# Minibinder substitutions against a Lacticaseibacillus MarR-type protein

The target is an HTH marR-type domain-containing protein from Lacticaseibacillus.

Target sequence: MKKSIIRAMASADEFSRHIHSVPNTPLNATQLDILFNIASSVDAIRPSELAARMNVARPIITKGAAPLIDLGYLSKVPDANDGRSFTYAITRSGESLTAGLLGQQYYQNMDKLFEVLGKKKLNKLTRLLDEANAALR

Starting binder sequence: SPNNPLFALAVYVAERFPDEEEEREFFRLFQKALDDPEEFDETKRELRELLEKNNLMTEAAQIFLSMLERYRRAQQQ

The two are predicted to dock like this:
């Protein structure tokens, strides 16, 4: 029936959004974006470079980074040639937080789904999704 | 060790490979990067190529490669 297909598509879309949602943490989305962008940089990064990378105004970076520095996840690294400029570097604690957030999202979602649905229902969901994907190829 | 952020990210990235043979190659290259500092730059390039070949140069993979480089630099100091 057309109604059952529309319901399935809406449910699948909502399910996809939940799986890709921001990890359960006291950090807001901007702070997580700052953290992940700095974590993906080998070298310390200037606030202006980070703002350009994230396509946001520099004050958004400065305001968002301050709590991450206060919590010890980022550090300011002064420029040896210009004492007024600095870069952000991820700390060891920040690296641990980043890895935990990425891993936690994956494992928490799996644990929740297994707890609620159980093995039989998860296997059925997989089969139905595989059949649907095959039909749409 | 299992609690090392670098190892945790390696496992997270590796689980996304569609082919078990390429997943094993990823771990082989990761171990080589840790064990062979003289070939690190080449091994990192091979890791990047393997990830790109499989469309796995995600945010997590970029963070993994950056963390691997920072780990290597810390061992040289």
């Amino acid at each position: 029936m057309k109604k059952s297909i529309i319901r399935a598509m809406a449910s699948a879309d909502e399910f996809s959004r939940h799986i890709h949602s921001v990890p359960n943490t006291p950090l807001n989305a901007t702070q997580l974006d700052i953290l992940f962008n700095i974590a993906s940089s080998v070298d310390a990064i200037r606030p202006s470079e980070l703002a350009a990378r994230m396509n946001v105004a520099r004050p958004i970076i400065t305001k968002g980074a301050a709590p991450l520095i206060d919590l010890g996840y980022l550090s300011k690294v002064p420029d040896a040639n210009d004492g007024r400029s600095f870069t952000y570097a991820i700390t060891r604690s920040g690296e641990s937080l980043t890895a935990g957030l990425l891993g936690q999202q994956y494992y928490q979602n799996m644990d929740k789904l297994f707890e609620v649905l159980g093995k039989k229902k998860l296997n059925k969901l997989t089969r139905l999704l595989d059949e649907a994907n095959a039909a749409l190829r | 060790s299992p609690n090392n952020p670098l190892f945790a990210l390696a496992v997270y990235v590796a689980e996304r490979f569609p082919d078990e043979e390429e997943e094993r190659e990823f771990f082989r290259l990761f171990q080589k990067a840790l064990d062979d500092p003289e070939e690190f730059d080449e091994t990192k390039r091979e890791l990047r190529e393997l990830l790109e070949k499989n469309n796995l140069m995600t945010e997590a993979a970029q963070i993994f490669l950056s963390m691997l480089e920072r780990y290597r630099r810390a061992q040289q100091q």

All structures and binding outcomes here are computed predictions, and none comes from an experiment.

## P5Q, L9T and R73Y

The parent, meaning the best design so far, is initially the starting binder. Its Pro5 and Leu9, in helix 1, rest against target Glu95/Ser96 and Ala99/Leu102 respectively. Its Arg73, in helix 4, forms a salt bridge with target Asp43.

Under this variant, interaction with the target is predicted to be disfavoured, and no reliable pose emerges. Losing nonpolar surface or the charge pair could be responsible.

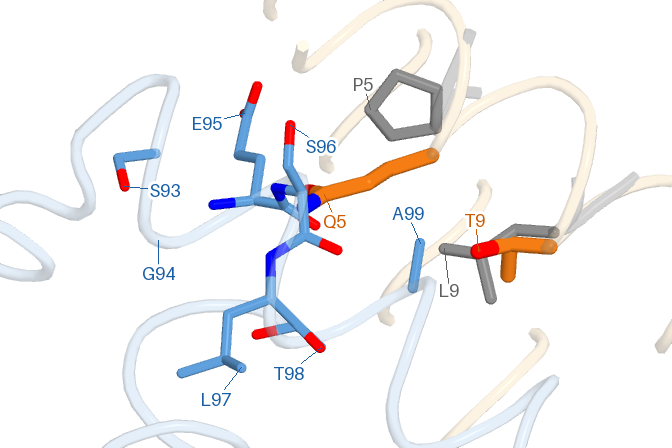
P5Q and L9T overlaid on the parent's pose near target Glu95, Ser96 and Ala99, with old side chains gray, new ones orange and target residues blue. Throughout, dashed lines are the polar contacts of just the one model drawn; the text goes by what most predictions agree on, which may be fewer bonds.

## L9N, E69R and R70K

Binder Leu9 touches target Ala99 and Leu102, and binder Glu69 touches target Val42. Binder Arg70 hydrogen-bonds to the target backbone at Ala39 and Ser41, lies against Ile90 and pairs with Glu95.

The variant's predicted affinity decreases, and its placement is uncertain. Lysine keeps the charge but lacks arginine's branched, hydrogen-bonding tip, one possible cause among these changes.

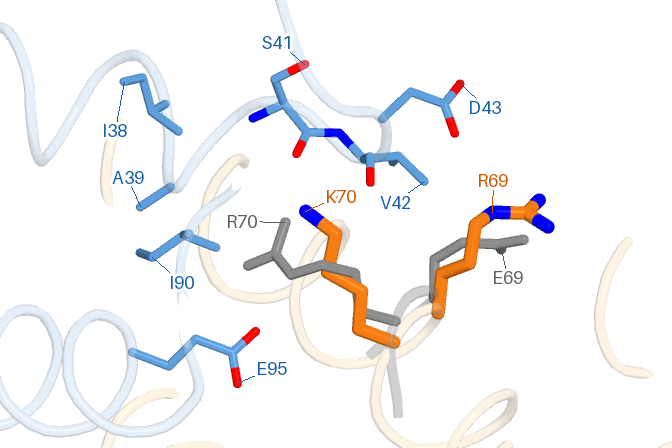
R70K and E69R overlaid on the parent's pose near target Ala39, Ser41, Val42 and Glu95.

## R16Y, I63S and S66Q

Binder Arg16 lies against target Tyr106. In helix 4, Ile63 meets target Phe36, Ala39, Ser40 and Thr98, while Ser66 touches target Ser40 and Val42 and hydrogen-bonds to the Ser40 backbone.

With these substitutions, the binder's hold is expected to loosen. No dependable complex results, perhaps because serine gives up nonpolar contact at 63 or glutamine is too long for 66.

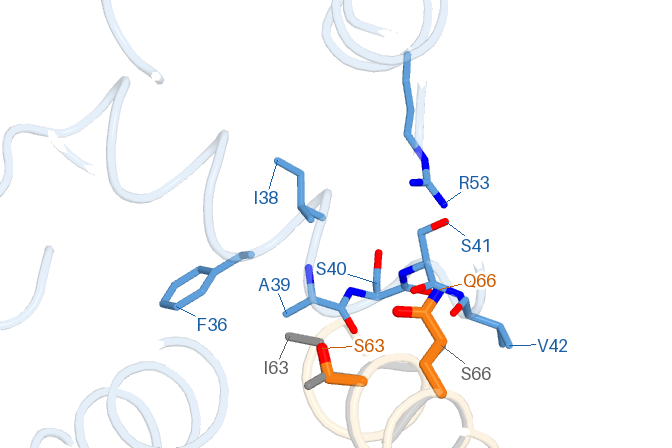
I63S and S66Q overlaid on the parent's pose near target Phe36, Ala39, Ser40 and Val42.

## R16M, M67L and R70T

Binder Arg16 contacts target Tyr106, and binder Met67 contacts target Glu95. Binder Arg70 links that glutamate to the target backbone at Ala39 and Ser41.

Relative to the parent, this variant is predicted to bind worse, with no settled pose. Short, uncharged threonine is unlikely to reproduce the arginine's links, though its effect is not isolated.

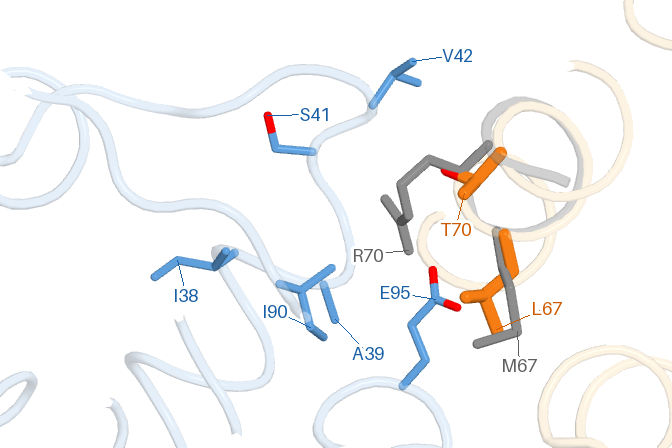
R70T and M67L overlaid on the parent's pose near target Ala39, Ser41, Ile90 and Glu95.

## P5S and I63V

Binder Pro5 sits against target Glu95 and Ser96, and binder Ile63 against target Phe36, Ala39, Ser40 and Thr98.

With both substitutions in place, the binder appears to underperform the parent in the prediction. Both trim nonpolar surface, but without a trustworthy pose the cause stays open.

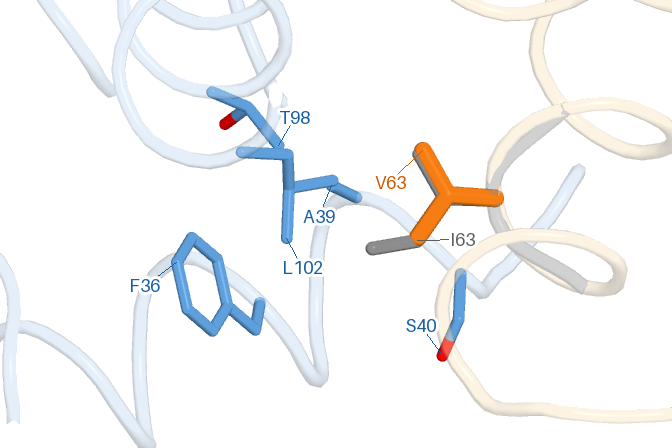
I63V overlaid on the parent's pose near target Phe36, Ala39, Ser40 and Thr98.

## L9I and I63V

Binder Leu9 meets target Ala99 and Leu102, while binder Ile63 reaches target Thr98 and the helix carrying Phe36.

Under this pair, the modelled interaction is disfavoured, and the binder's position is unresolved. Both residues stay aliphatic, which suggests that shape matters as well as hydrophobicity.

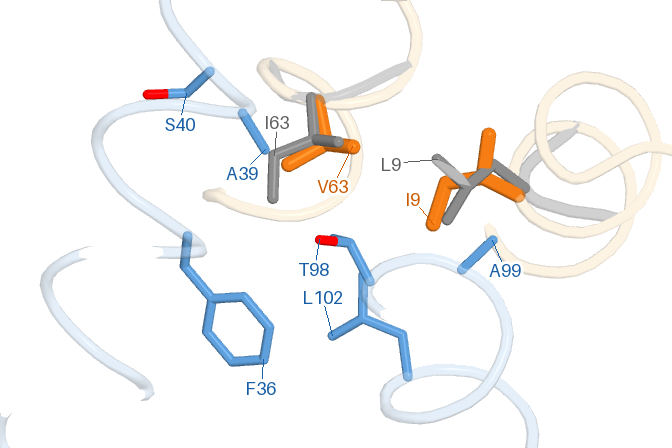
I63V and L9I overlaid on the parent's pose near target Phe36, Thr98, Ala99 and Leu102.

## E15K, S66K and E69D

Binder Glu15 touches target Tyr106. Binder Ser66 and Glu69 both meet target Val42, in a loop, and Ser66 also bonds to the backbone of target Ser40.

Computed affinity falls, and no credible pose is found. Lysine may crowd position 66, although the charge reversal at 15 or the shortening at 69 could also contribute.

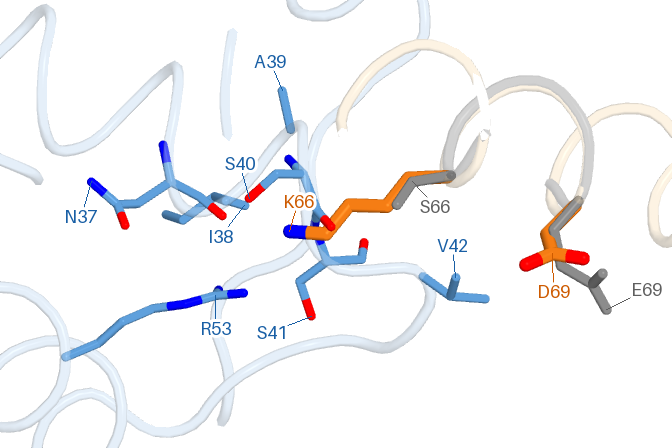
S66K and E69D overlaid on the parent's pose near target Ser40, Ser41 and Val42.

## L9S, Y12F and E69I

Binder Leu9 contacts target Ala99 and Leu102, binder Tyr12 contacts target Tyr106, and binder Glu69 contacts target Val42.

Provided these substitutions are present, the hold is predicted to loosen. No clear binding mode appears. Serine plausibly suits the nonpolar Ala99/Leu102 patch poorly, but the other changes cannot be ruled out.

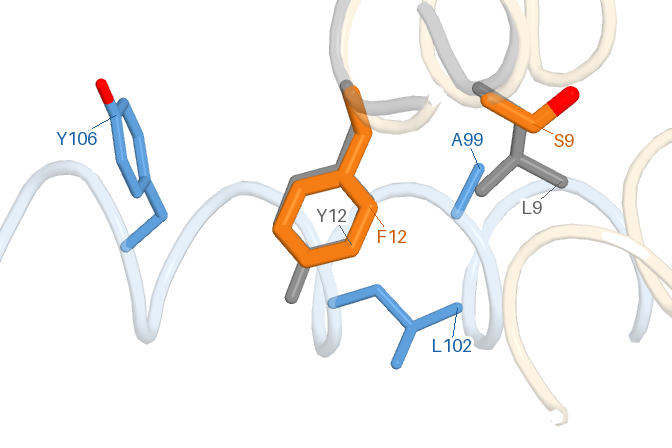
Y12F and L9S overlaid on the parent's pose near target Ala99, Leu102 and Tyr106.

## I63Y

Binder Ile63 sits between target helices, with Phe36, Ala39 and Ser40 on one side and Thr98 on the other.

Relative to the parent, I63Y is expected to bind worse, and its pose is unreliable. Since this is the only change, the aromatic ring is probably too bulky for the space.

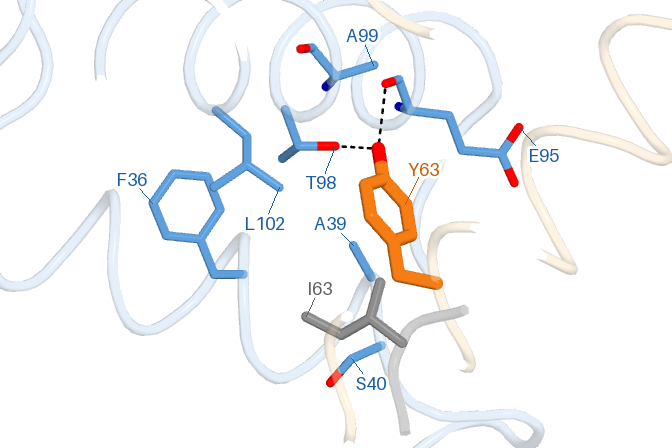
I63Y near target Phe36, Ala39, Ser40 and Thr98.

## L9I, I63L and R73Y

Binder Leu9 lies on target Ala99 and Leu102, and binder Ile63 on target Phe36, Ala39, Ser40 and Thr98. Binder Arg73 pairs with target Asp43.

With these in place, the modelled binder underperforms the parent and has no well-defined pose. The aliphatic swaps alter only branching, whereas tyrosine cannot form the salt bridge. Either kind of change could matter.

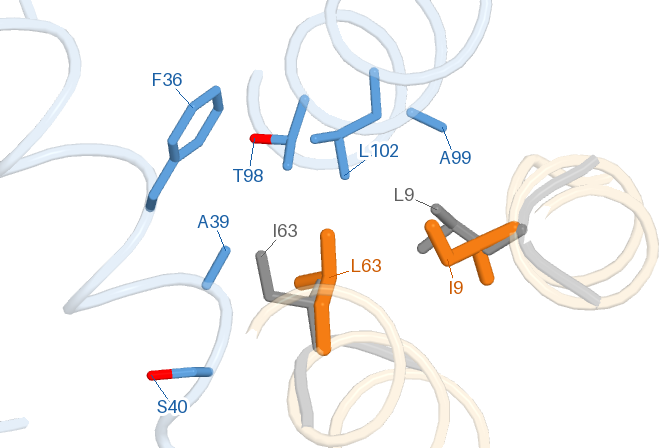
I63L and L9I overlaid on the parent's pose near target Phe36, Thr98, Ala99 and Leu102.

## A60K

Binder Ala60, in helix 4, only grazes target Leu102.

Under A60K, interaction is predicted to be disfavoured, with no convincing placement. A long, charged side chain probably fits badly beside the leucine, so even a light contact can restrict the choice of residue.

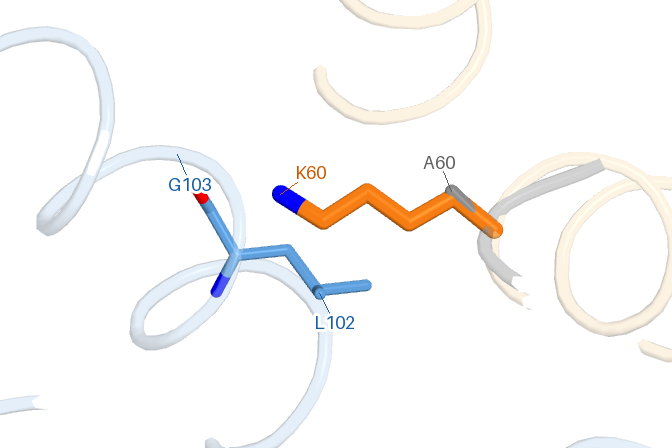
A60K overlaid on the parent's pose near target Leu102 and Gly103.

## L9I and E59Q

Binder Leu9 touches target Ala99 and Leu102, and binder Glu59 rests on target Phe36.

Predicted affinity increases, and this variant becomes the parent. Ile9 only brushes Leu102, while Gln59 keeps the Phe36 contact, so the contacts do not explain the gain. A neutral amide may suit the aromatic ring better than a carboxylate, but neither substitution is tested alone.

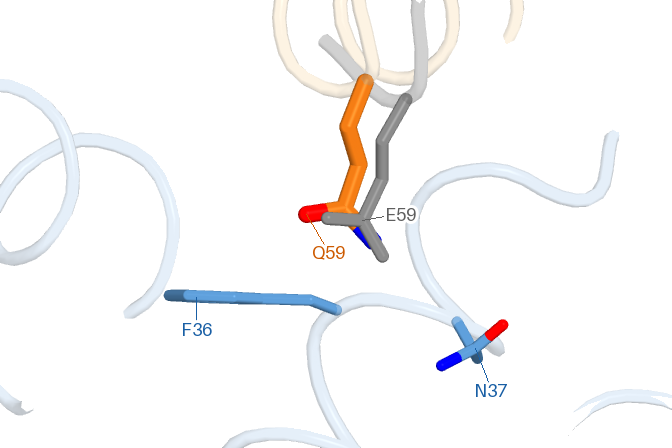
E59Q near target Phe36 and Asn37.

## I63V

In the new parent, binder Ile63 still meets target Phe36, Ala39, Ser40 and Thr98.

With I63V present, the hold is expected to loosen, so the parent stays. Val63 keeps Ala39 and Thr98 and picks up Leu102, but loses Phe36 and Ser40. With these binder neighbours, the exchange apparently does not pay.

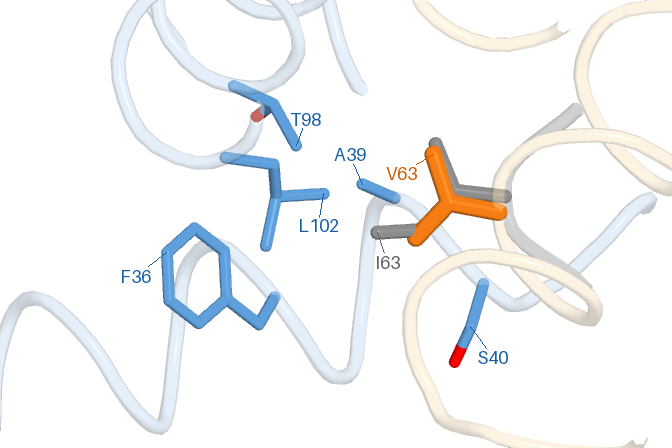
I63V near target Phe36, Ala39, Ser40, Thr98 and Leu102.

## R16Q

Binder Arg16, in helix 1, lies against target Tyr106.

Relative to the parent, R16Q is predicted to bind better, and it is carried forward. Gln16 makes only slight contact with Tyr106, so added packing is not the explanation. A shorter, neutral, polar side chain may simply be easier to accommodate here.

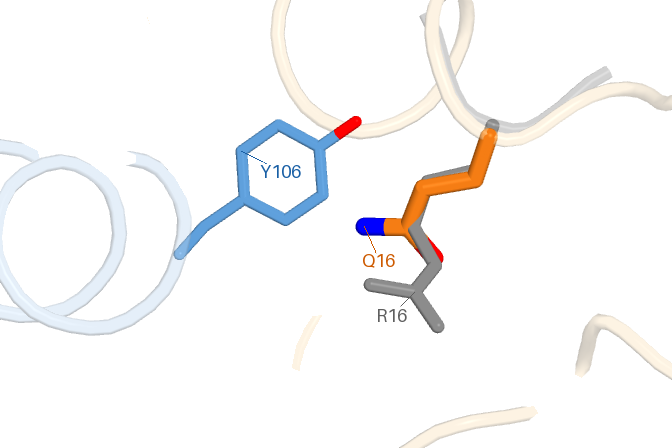
R16Q beside target Tyr106.

## I9V, I63V and S66A

Binder Ile9 contacts target Leu102, and binder Ile63 contacts target Phe36, Ala39, Ser40 and Thr98. Binder Ser66 touches target Ser40 and Val42 and bonds to the Ser40 backbone.

With all three in place, the binder is computed to outbind the parent and replaces it. Val9 reaches both Ala99 and Leu102, and Val63 meets Ala39, Thr98 and Leu102. Ala66 stays against Ser40 and Val42 without the hydrogen bond, and binder Ala60 now rests on Leu102.

Smaller side chains together may let the helices seat more closely. I63V alone lowers predicted binding in an earlier parent, so its value seems to depend on its surroundings.

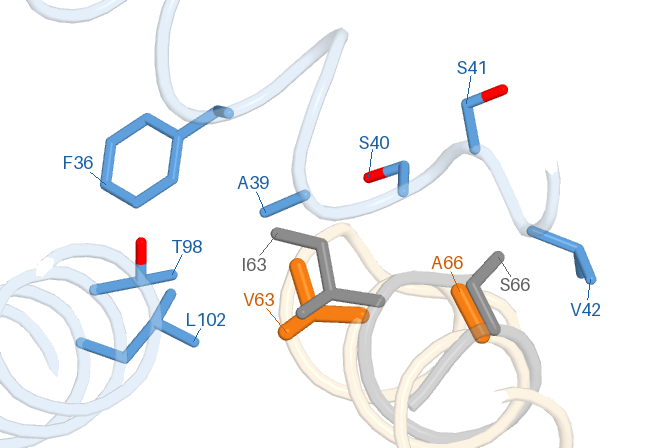
I63V and S66A near target Ala39, Ser40, Val42, Thr98 and Leu102.

## Y12F and R70A

Binder Tyr12 now lies against target Leu102, Gly103 and Tyr107. Binder Arg70 retains its links to target Ala39, Ser41, Ile90 and Glu95.

Under this variant, the predicted interaction is strongly disfavoured. Phe12 keeps the tyrosine's contacts, but Ala70 makes no lasting contact and binder Ala66 loses target Val42. This points toward the missing arginine, although the tyrosine's hydroxyl is removed too.

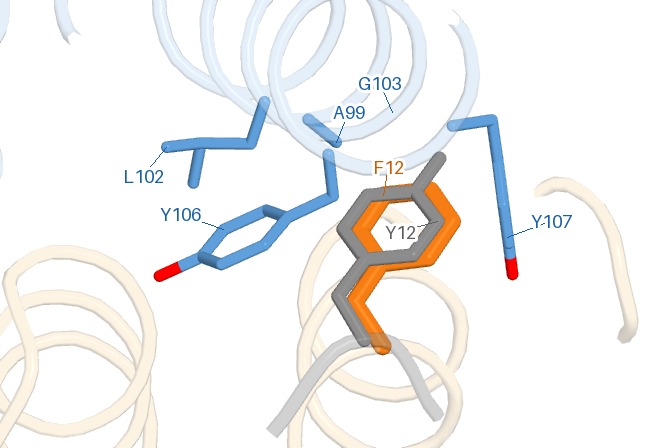
Y12F near target Leu102, Gly103 and Tyr107.

## Y12K and E15W

Binder Tyr12 covers target Leu102, Gly103 and Tyr107. Binder Glu15 touches target Tyr106 and Tyr107 and hydrogen-bonds to the latter.

Modelled affinity drops sharply. Lys12 merely skims Gly103 and Tyr106, and Trp15 touches Tyr107 without the hydrogen bond. Losing the ring's broad contact and the glutamate's polar link may both contribute.

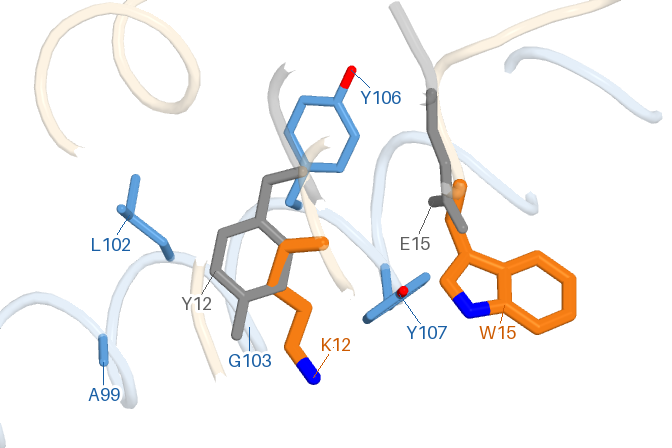
Y12K and E15W near target Gly103, Tyr106 and Tyr107.

## Y12L, Q16Y and A66Q

Binder Tyr12 meets target Leu102, Gly103 and Tyr107, and binder Gln16 now rests on target Tyr106. Binder Ala66 sits against target Ser40 and Val42.

Provided these substitutions are present, the hold is predicted to loosen greatly. Leu12 adds Tyr106 to its contacts, Tyr16 keeps Tyr106, Gln66 adds Ser41, and binder Val63 gains Ser40. However, binder Glu69 loses Val42, and binder Arg70 loses its bond to the Ser41 backbone. Glutamine may push the target loop away from these residues, at a cost the added contacts do not repay.

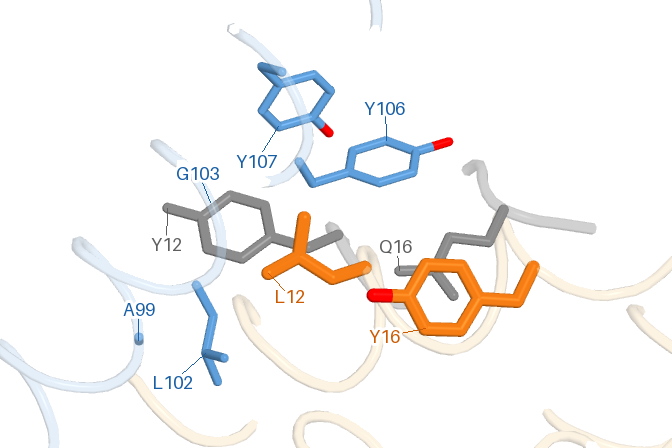
Y12L and Q16Y near target Leu102, Gly103, Tyr106 and Tyr107.

## A66Y

Binder Ala66 lies against target Ser40 and Val42, where the helix gives way to a loop.

Relative to the parent, A66Y is expected to bind far worse, and no reliable pose remains. This isolated change suggests there is little room here, consistent with the variants carrying glutamine or lysine at 66.

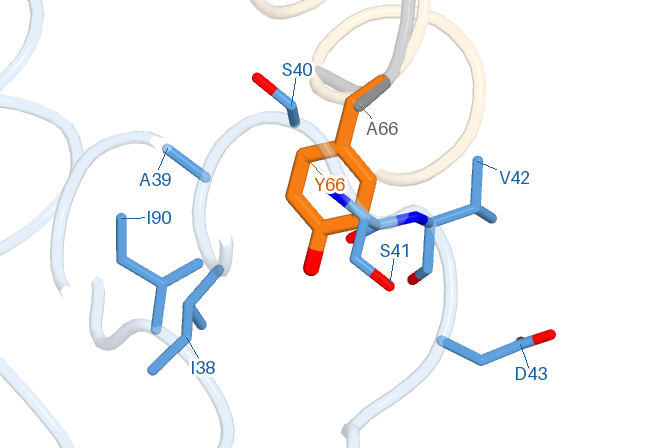
A66Y overlaid on the parent's pose near target Ser40, Ser41 and Val42.

## The resulting design and what the target favours

The best design carries L9V, R16Q, E59Q, I63V and S66A. It is predicted to bind far better than the starting binder, with a confidently modelled interface.

Final binder sequence: SPNNPLFAVAVYVAEQFPDEEEEREFFRLFQKALDDPEEFDETKRELRELLEKNNLMTQAAQVFLAMLERYRRAQQQ

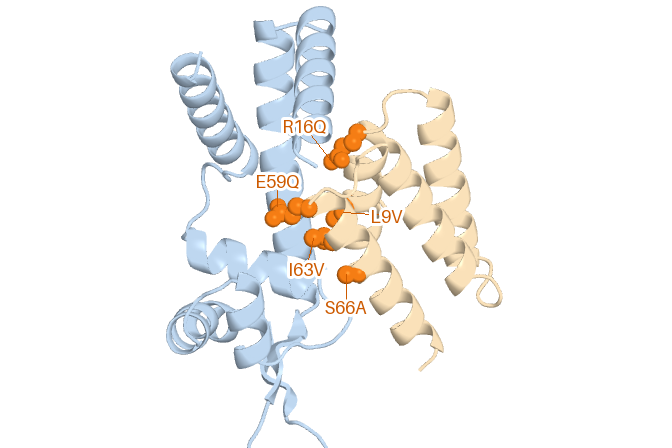
The final complex, with the target pale blue, the binder pale orange and side chains that differ from the start as orange spheres.

The predictions favour compact, nonpolar binder residues at the centre of the interface. Val9, Ala60 and Val63 gather around target Leu102, and Ala66 fits against target Ser40 and Val42. The valines and Ala66 are favoured as a set, and valine at 63 is not favoured on its own.

Around this centre, the predictions favour neutral glutamines at binder 16 and, less certainly, 59, beside target Tyr106 and Phe36. They also support keeping binder Tyr12 and Glu15 against target Tyr107, Arg70 between target Glu95 and the Ala39/Ser41 backbone, and Arg73 paired with target Asp43. That support comes only from combined substitutions, as does the case for keeping binder Pro5, Met67 and Glu69.

The clearest things to avoid are a large aromatic residue at binder 63 or 66 and lysine at 60. Polar residues at 9 and replacements for Arg70 also appear only in variants with weaker predicted binding.